# Nanobody substitutions against a nuclear transport factor 2 family protein

The target is a nuclear transport factor 2 family protein from a Chloroflexota bacterium.

Target sequence: MGKISLEDRFEIIDLCSVYNYTVDQADGVGWAATFTEDGVFAGPAGQAEGREALVAFCGQLAEAFPGGMHFTDNHLFELDGDTCNHKCFLDFKVPSPDGSVASILLGYEDVIVKVDGEWLFKRRDVVSVTGYGQSLPE

Starting nanobody, numbered sequentially along the chain: QVQLQESGGGLVQAGGSLRLSCTTSGFTVSTYVLSWFRQAPGEEREFVGRIYPTGGLTRYADSVKGRFTISRDNAKNTFYLQMNSLKTEDTAVYYCAALHDNSPYYYWGQGTQVTVSS

This is the structural model for those sequences.
């Protein structure tokens, strides 16, 4: 496992930001472009593999959670050549018609690969993070 | 049928500027992910930058950040790559490539040569 450079850290964080902006705007083509051609998203609502399936899944997510917004942070990186194993937390905020906003707390576990000099998601898995905050004393 | 045509390549001295164009036919440019790639002889293809349909989002390879800018003109169905502070290392054939929601594959242009002399 090699030490990740500052440049690679920021490029991967920017990749995550573009992912969040594109999926939140229902930009399925832009969202799919954050993945490799054969990239995989696997979440509780299903799995999408490849650009055509990713584009379709982005539209389905927008219909299921209108106005939803992805916020990610707490990034950890494990670099192995042109592959980075990455994880972070997701706070997915979903507004309701009554003006309230729900937070759905999840995690991402990712395989990110360098293709043509660019970091892209090869795989992003949604994982449960329920209980992390509950482990604190008191 | 979607067609992409690059233009604006040529010979330029180091430190100079050049603007490439990528003209599209058959589809509205505001709905594409448009990427620029480059390939020098004997080298692997290299990502240069990308512009997204929404939000005006762009990404750039680290080697060109601060020197290259991608923009879009919807009225002309054209994307641009503005290249400033050019270096000899920027010498390559530059390709535009587009992704649209009706195809899982990039549509590729034929490329335009950029040569930066010292």
């Amino acid at each position: 496992m090699g030490k990740i450079s500052l440049e690679d850290r920021f490029e991967i964080i920017d990749l995550c930001s573009v992912y969040n902006y594109t999926v939140d705007q229902a930009d399925g083509v832009g969202w799919a472009a954050t993945f490799t051609e054969d990239g995989v998203f696997a979440g509780p609502a299903g799995q999408a593999e490849g650009r055509e399936a990713l584009v379709a899944f982005c539209g389905q997510l927008a219909e299921a959670f209108p106005g939803g917004m992805h916020f990610t942070d707490n990034h950890l990186f494990e670099l192995d050549g042109d592959t980075c194993n990455h994880k972070c937390f997701l706070d997915f905020k979903v507004p309701s018609p009554d003006g309230s906003v729900a937070s759905i707390l999840l995690g991402y576990e990712d395989v990110i690969v360098k293709v043509d000099g660019e970091w892209l998601f090869k795989r992003r898995d949604v994982v449960s993070v329920t209980g992390y905050g509950q482990s604190l004393p008191e | 049928q979607v067609q992409l045509q690059e233009s604006g390549g040529g010979l330029v001295q180091a430190g100079g500027s050049l603007r490439l164009s990528c003209t599209t036919s058959g589809f509205t440019v505001s709905t594409y992910v448009l990427s620029w790639f480059r390939q020098a002889p004997g080298e692997e293809r290299e990502f240069v930058g990308r512009i997204y349909p929404t939000g005006g989002l762009t990404r750039y390879a680290d080697s060109v950040k601060g020197r290259f800018t991608i923009s879009r003109d919807n009225a002309k169905n054209t994307f641009y790559l503005q290249m400033n502070s050019l270096k000899t290392e920027d010498t390559a054939v530059y390709y535009c490539a587009a992704l649209h929601d009706n195809s899982p594959y990039y549509y590729w242009g034929q490329g335009t040569q950029v040569t930066v002399s010292s």

Every structure and binding outcome here is computed, not measured.

## 1. D101Y+Y105K

Q: Does D101Y+Y105K make the starting design a better or a worse binder?

A: A far worse one, by prediction. In the binder's CDR3 loop, Asp101 originally rests against target Val29, and Tyr105 against target Glu37. The mutant cannot be placed reliably on the target, and neither substitution can be blamed alone.

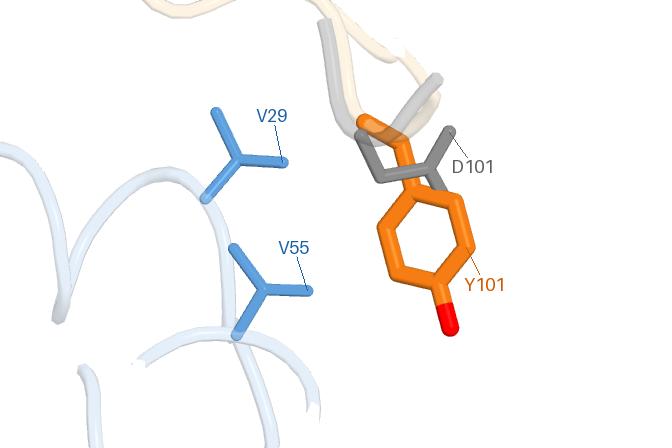
D101Y near target Val29 and Val55, with the old side chain gray, the new one orange and target residues blue. The close-ups each come from a single predicted structure, whose polar contacts are dashed; the discussion ignores those that don't recur across predictions.

## 2. L57F

Q: How does L57F fare compared with the starting design?

A: It is predicted to fare far worse. Binder Leu57, in CDR2, lies against Tyr21 on a target helix. Phenylalanine is also hydrophobic, yet yields no dependable complex, suggesting that shape matters here.

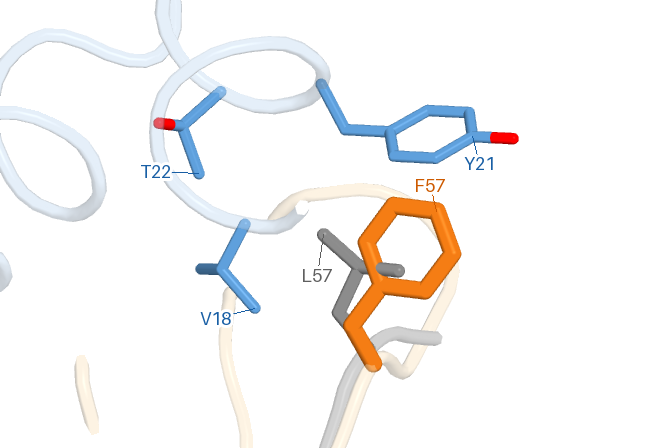
L57F beside target Val18, Tyr21 and Thr22.

## 3. T54Y

Q: How would T54Y change the interaction with the target?

A: It is expected to weaken it greatly. Binder Thr54, in CDR2, touches target Gln25 and hydrogen-bonds to target Asp27. The mutant's placement is uncertain, but tyrosine probably holds its hydroxyl too far out to keep that bond.

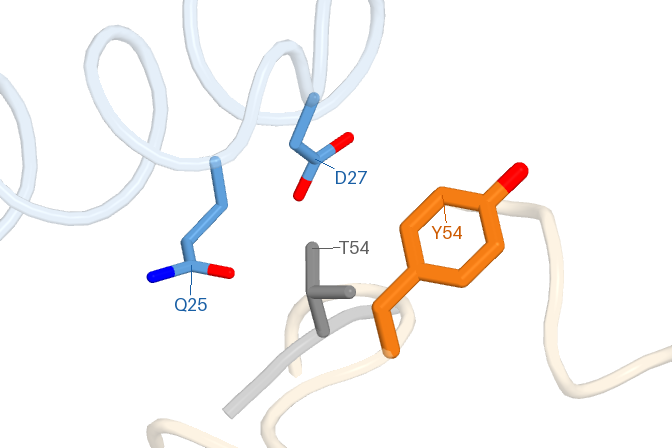
T54Y overlaid on the earlier pose, with target Gln25 and Asp27.

## 4. R50D+D101T

Q: Is the binder better or worse with R50D+D101T?

A: Far worse in the prediction, with no convincing bound arrangement. Binder Arg50, in CDR2, forms a salt bridge with target Glu118, which aspartate would likely repel. Replacing binder Asp101, next to target Val29, may also contribute.

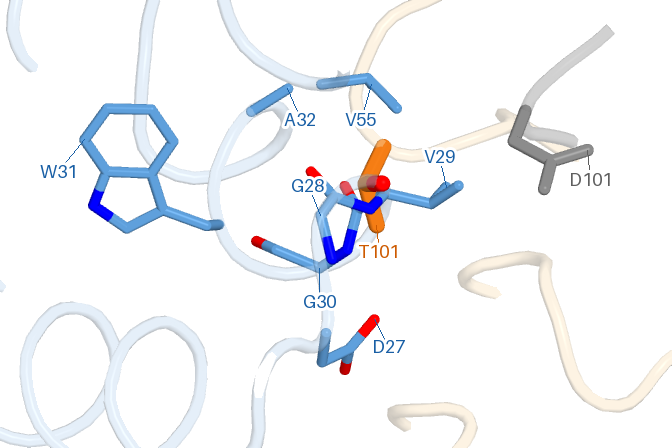
D101T overlaid on the earlier pose, with target residues including Asp27, Val29 and Val55.

## 5. L57R+L99F

Q: How does L57R+L99F compare with the best design so far?

A: Its computed binding is far worse. Binder Leu57 normally meets target Tyr21, while Leu99 in CDR3 meets target Val29 and Arg51. Added charge at one site or bulk at the other could spoil the fit, but the mutant gives no trustworthy structure and the effects cannot be separated.

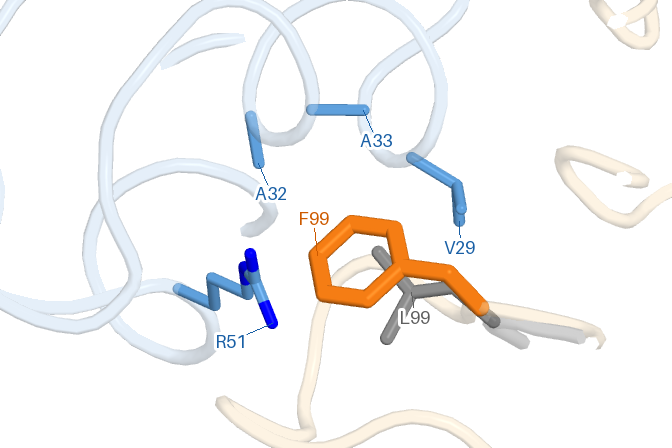
L99F superimposed on the earlier pose, with target Val29, Ala32, Ala33 and Arg51.

## 6. R59M

Q: What would R59M do to the interaction?

A: It would sharply weaken predicted binding. Binder Arg59, in CDR2, hydrogen-bonds to the backbone of target Glu11, lies against target Leu15 and Val18, and forms a salt bridge with target Glu118. Methionine is long and flexible but cannot supply those polar links, which may be why no reliable complex emerges.

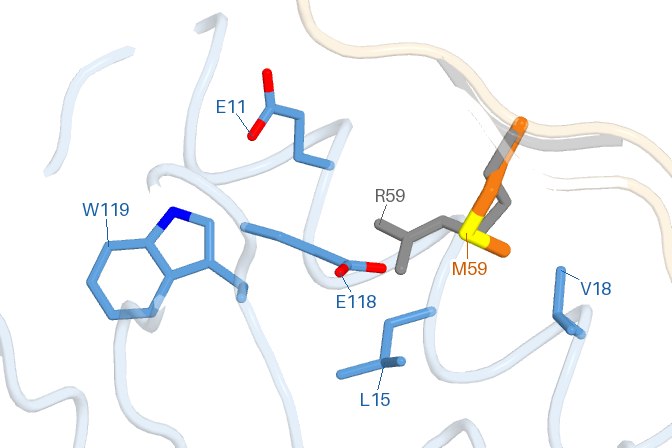
R59M overlaid on the earlier pose, with target Glu11, Leu15, Val18 and Glu118.

## 7. Y52V

Q: Does Y52V give a better or a worse binder?

A: A far worse predicted binder, with no clear position on the target. Binder Tyr52, in CDR2, spans target Val18 and Gly30. Glycine leaves room for a broad ring to approach the helix, and valine is probably too short to fill that space.

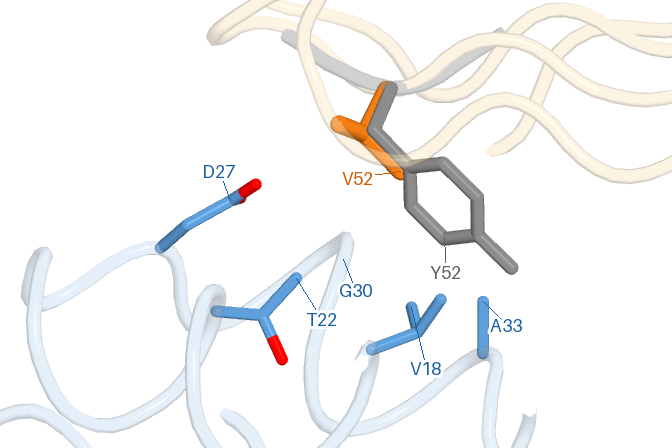
Y52V superimposed on the earlier pose, with target residues including Val18, Thr22 and Gly30.

## 8. R59Y

Q: How does the R59Y mutant fare against the target?

A: It is predicted to fare far worse than the starting design, which remains the best so far. Its contacts cannot be read with confidence. Tyrosine can donate a hydrogen bond, but like methionine it has no positive charge for target Glu118, a plausible common cause.

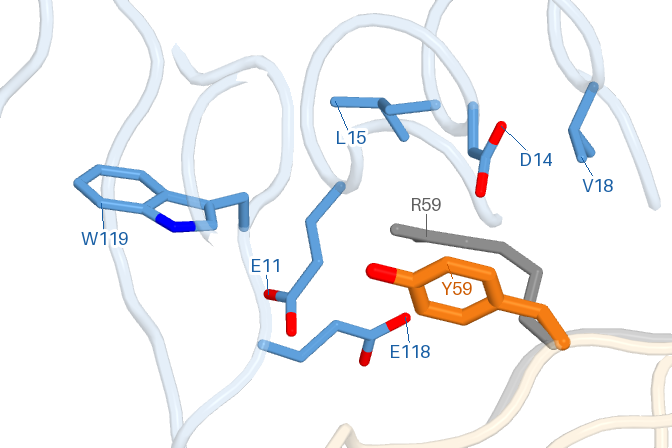
R59Y overlaid on the earlier pose, with target Glu11, Leu15, Val18 and Glu118.

## 9. G55P+D101E

Q: How would G55P+D101E alter the interaction?

A: It is predicted to strengthen it, and both substitutions are carried forward. Binder position 55, in CDR2, makes no consistent target contact as glycine or proline. Binder Glu101 rests on target Val29 as aspartate does, while binder Arg59 loses its contact with target Val18. These contacts do not explain the gain. Proline may stiffen the loop, but neither substitution is tested alone.

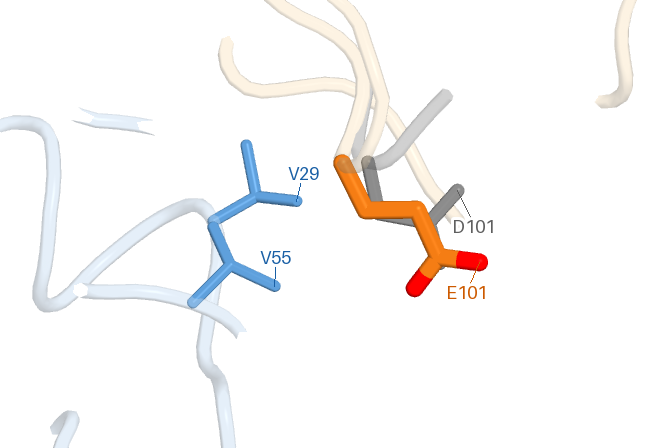
D101E beside target Val29 and Val55.

## 10. H100T

Q: Does adding H100T make this binder better or worse?

A: Better, by prediction, so H100T is kept. Histidine and threonine at this CDR3 position both only graze target Val29, leaving the reason unclear. The smaller, branched residue may suit the loop's shape.

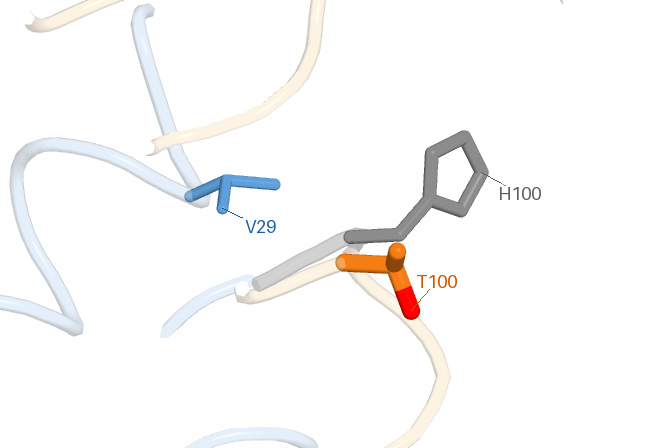
H100T beside target Val29.

## 11. T100E

Q: How does T100E fare compared with the best design so far?

A: It is predicted to fare worse, and binder Thr100 stays. Glutamate makes the same marginal contact with target Val29. Its charge may be unwelcome near an acidic target surface, though no specific contact shows this.

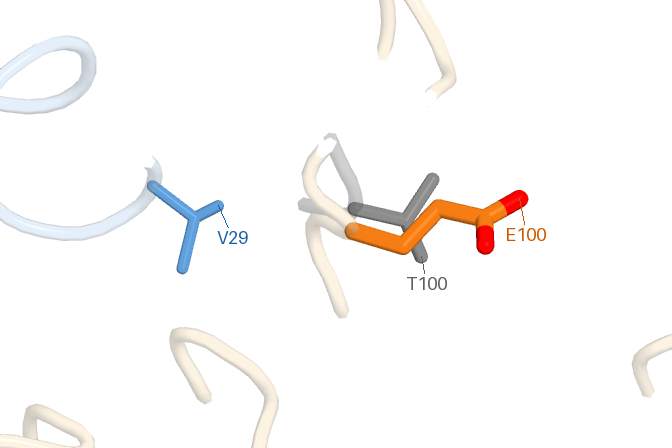
T100E beside target Val29.

## 12. Y106R

Q: What effect would Y106R have on the interaction?

A: It would strengthen modelled binding, and it is carried forward. Binder Tyr106, in CDR3, only brushes target Arg51, and arginine puts a like charge near that residue, which is ordinarily unfavorable. Elsewhere, binder Tyr52 gains contact with target Thr22, while binder Leu99 and Tyr105 lose target Val29 and Glu37, respectively. The interface may settle differently, but these contacts offer no clear explanation.

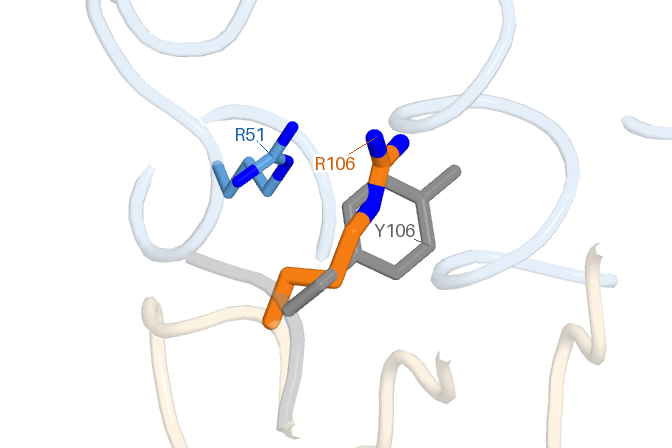
Y106R beside target Arg51.

## 13. P53T

Q: Is the P53T mutant a better or a worse binder?

A: A worse one, as computed, so proline stays. Binder Pro53, in CDR2, sits against target Asp27, and threonine forms a hydrogen bond to it instead. That bond may not repay the loss of proline's rigidity or the cost of stripping water from polar groups.

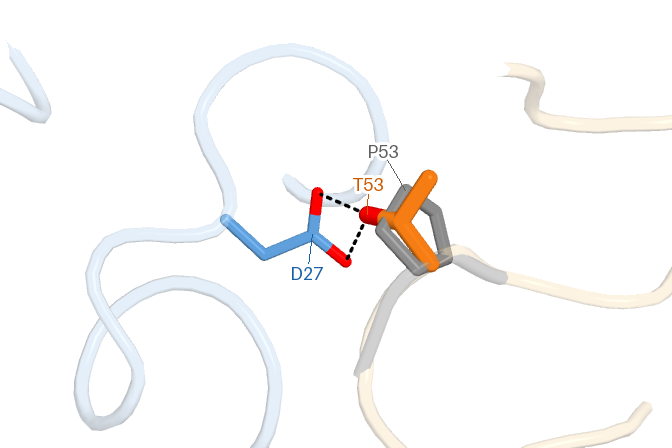
P53T beside target Asp27.

## 14. R59M+T100L

Q: How does R59M+T100L compare with the best design so far?

A: It is predicted to fare far worse, without a credible bound structure. Methionine cannot reproduce the polar links from binder Arg59 to target Glu11 and Glu118. Mutant 6 suggests that this could account for the loss, so the effect of replacing binder Thr100, at the edge of target Val29, remains unknown.

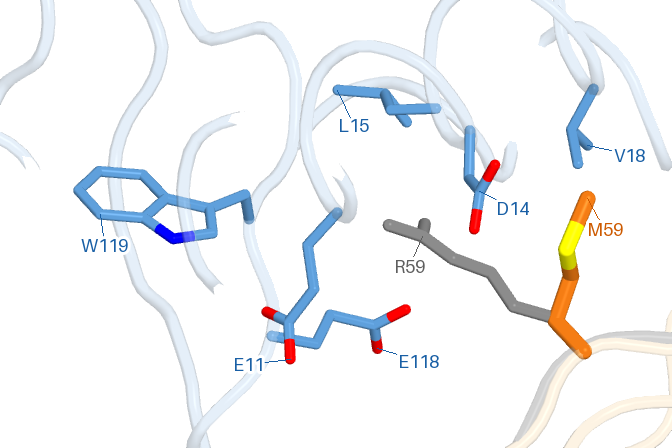
R59M superimposed on the earlier pose, with target Glu11, Asp14, Leu15 and Glu118.

## 15. T31N+R59T

Q: How would T31N+R59T change the interaction?

A: It is expected to weaken it greatly. Binder position 31, in CDR1, skims target Val29 either way. Binder Thr59 only grazes target Val18, giving up arginine's contacts with target Glu11, Leu15 and Glu118. Binder Leu57 also leaves target Tyr21, and binder Pro104 loses a backbone hydrogen bond to target Arg51. The other Arg59 mutants make R59T the likelier cause, although it is not isolated here.

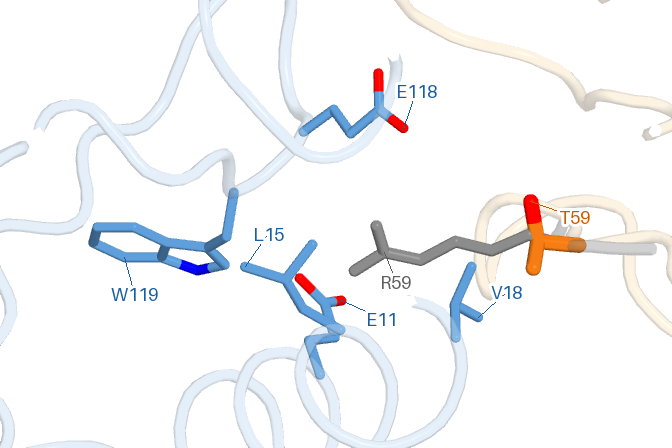
R59T with target Glu11, Leu15, Val18 and Glu118.

## 16. V33F

Q: Does V33F make the binder better or worse?

A: Far worse, according to the prediction. Binder Val33, in CDR1, fits against the helical target residues Val29 and Ala33. The mutant has no well-defined placement, and the likely reason is too little room for a phenyl ring.

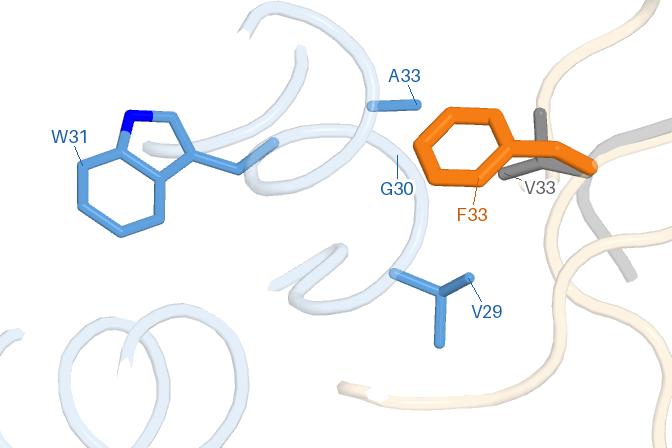
V33F overlaid on the earlier pose, with target Val29, Gly30, Trp31 and Ala33.

## What the predictions favor

The best design overall is mutant 12, which carries G55P+H100T+D101E+Y106R and is predicted to bind far better than the start.

Final sequence: QVQLQESGGGLVQAGGSLRLSCTTSGFTVSTYVLSWFRQAPGEEREFVGRIYPTPGLTRYADSVKGRFTISRDNAKNTFYLQMNSLKTEDTAVYYCAALTENSPYRYWGQGTQVTVSS

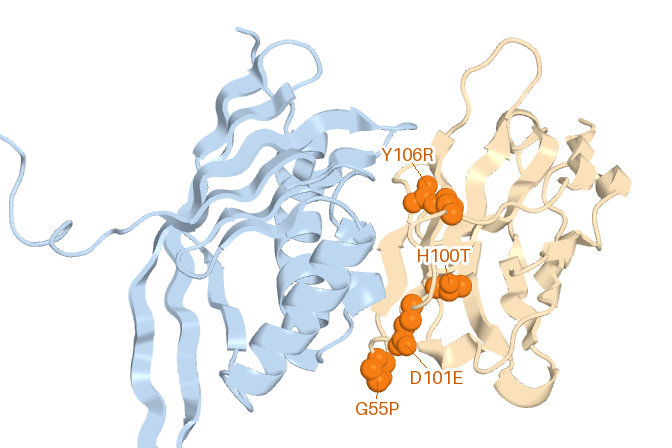
The final complex, with the target pale blue, the binder pale orange and side chains that differ from the start as orange spheres.

The predictions favor positive charge facing the target's acidic residues. Binder Arg50 and Arg59 pair with target Glu118, and every mutant that replaces either has far weaker predicted binding. In the binder's framework, Arg45 pairs with target Asp116 and Lys65 with target Asp14, while the binder's Phe37 side chain and Phe47 backbone also engage Asp116. These framework positions are untested.

Against the target's helices and its loop residue Asp27, the favored binder has a small hydrophobic Val33, an aromatic Tyr52, a rigid Pro53, a short hydrogen-bonding Thr54 and an aliphatic Leu57. Binder Leu99 also makes contact, though its role is not isolated.

The predicted gains come from the binder's periphery: Thr100, Arg106, and Pro55 together with Glu101. The results argue against aromatic bulk at binder positions 33, 54 and 57, a small residue at 52, threonine at 53, glutamate at 100, and the loss of arginine at 59.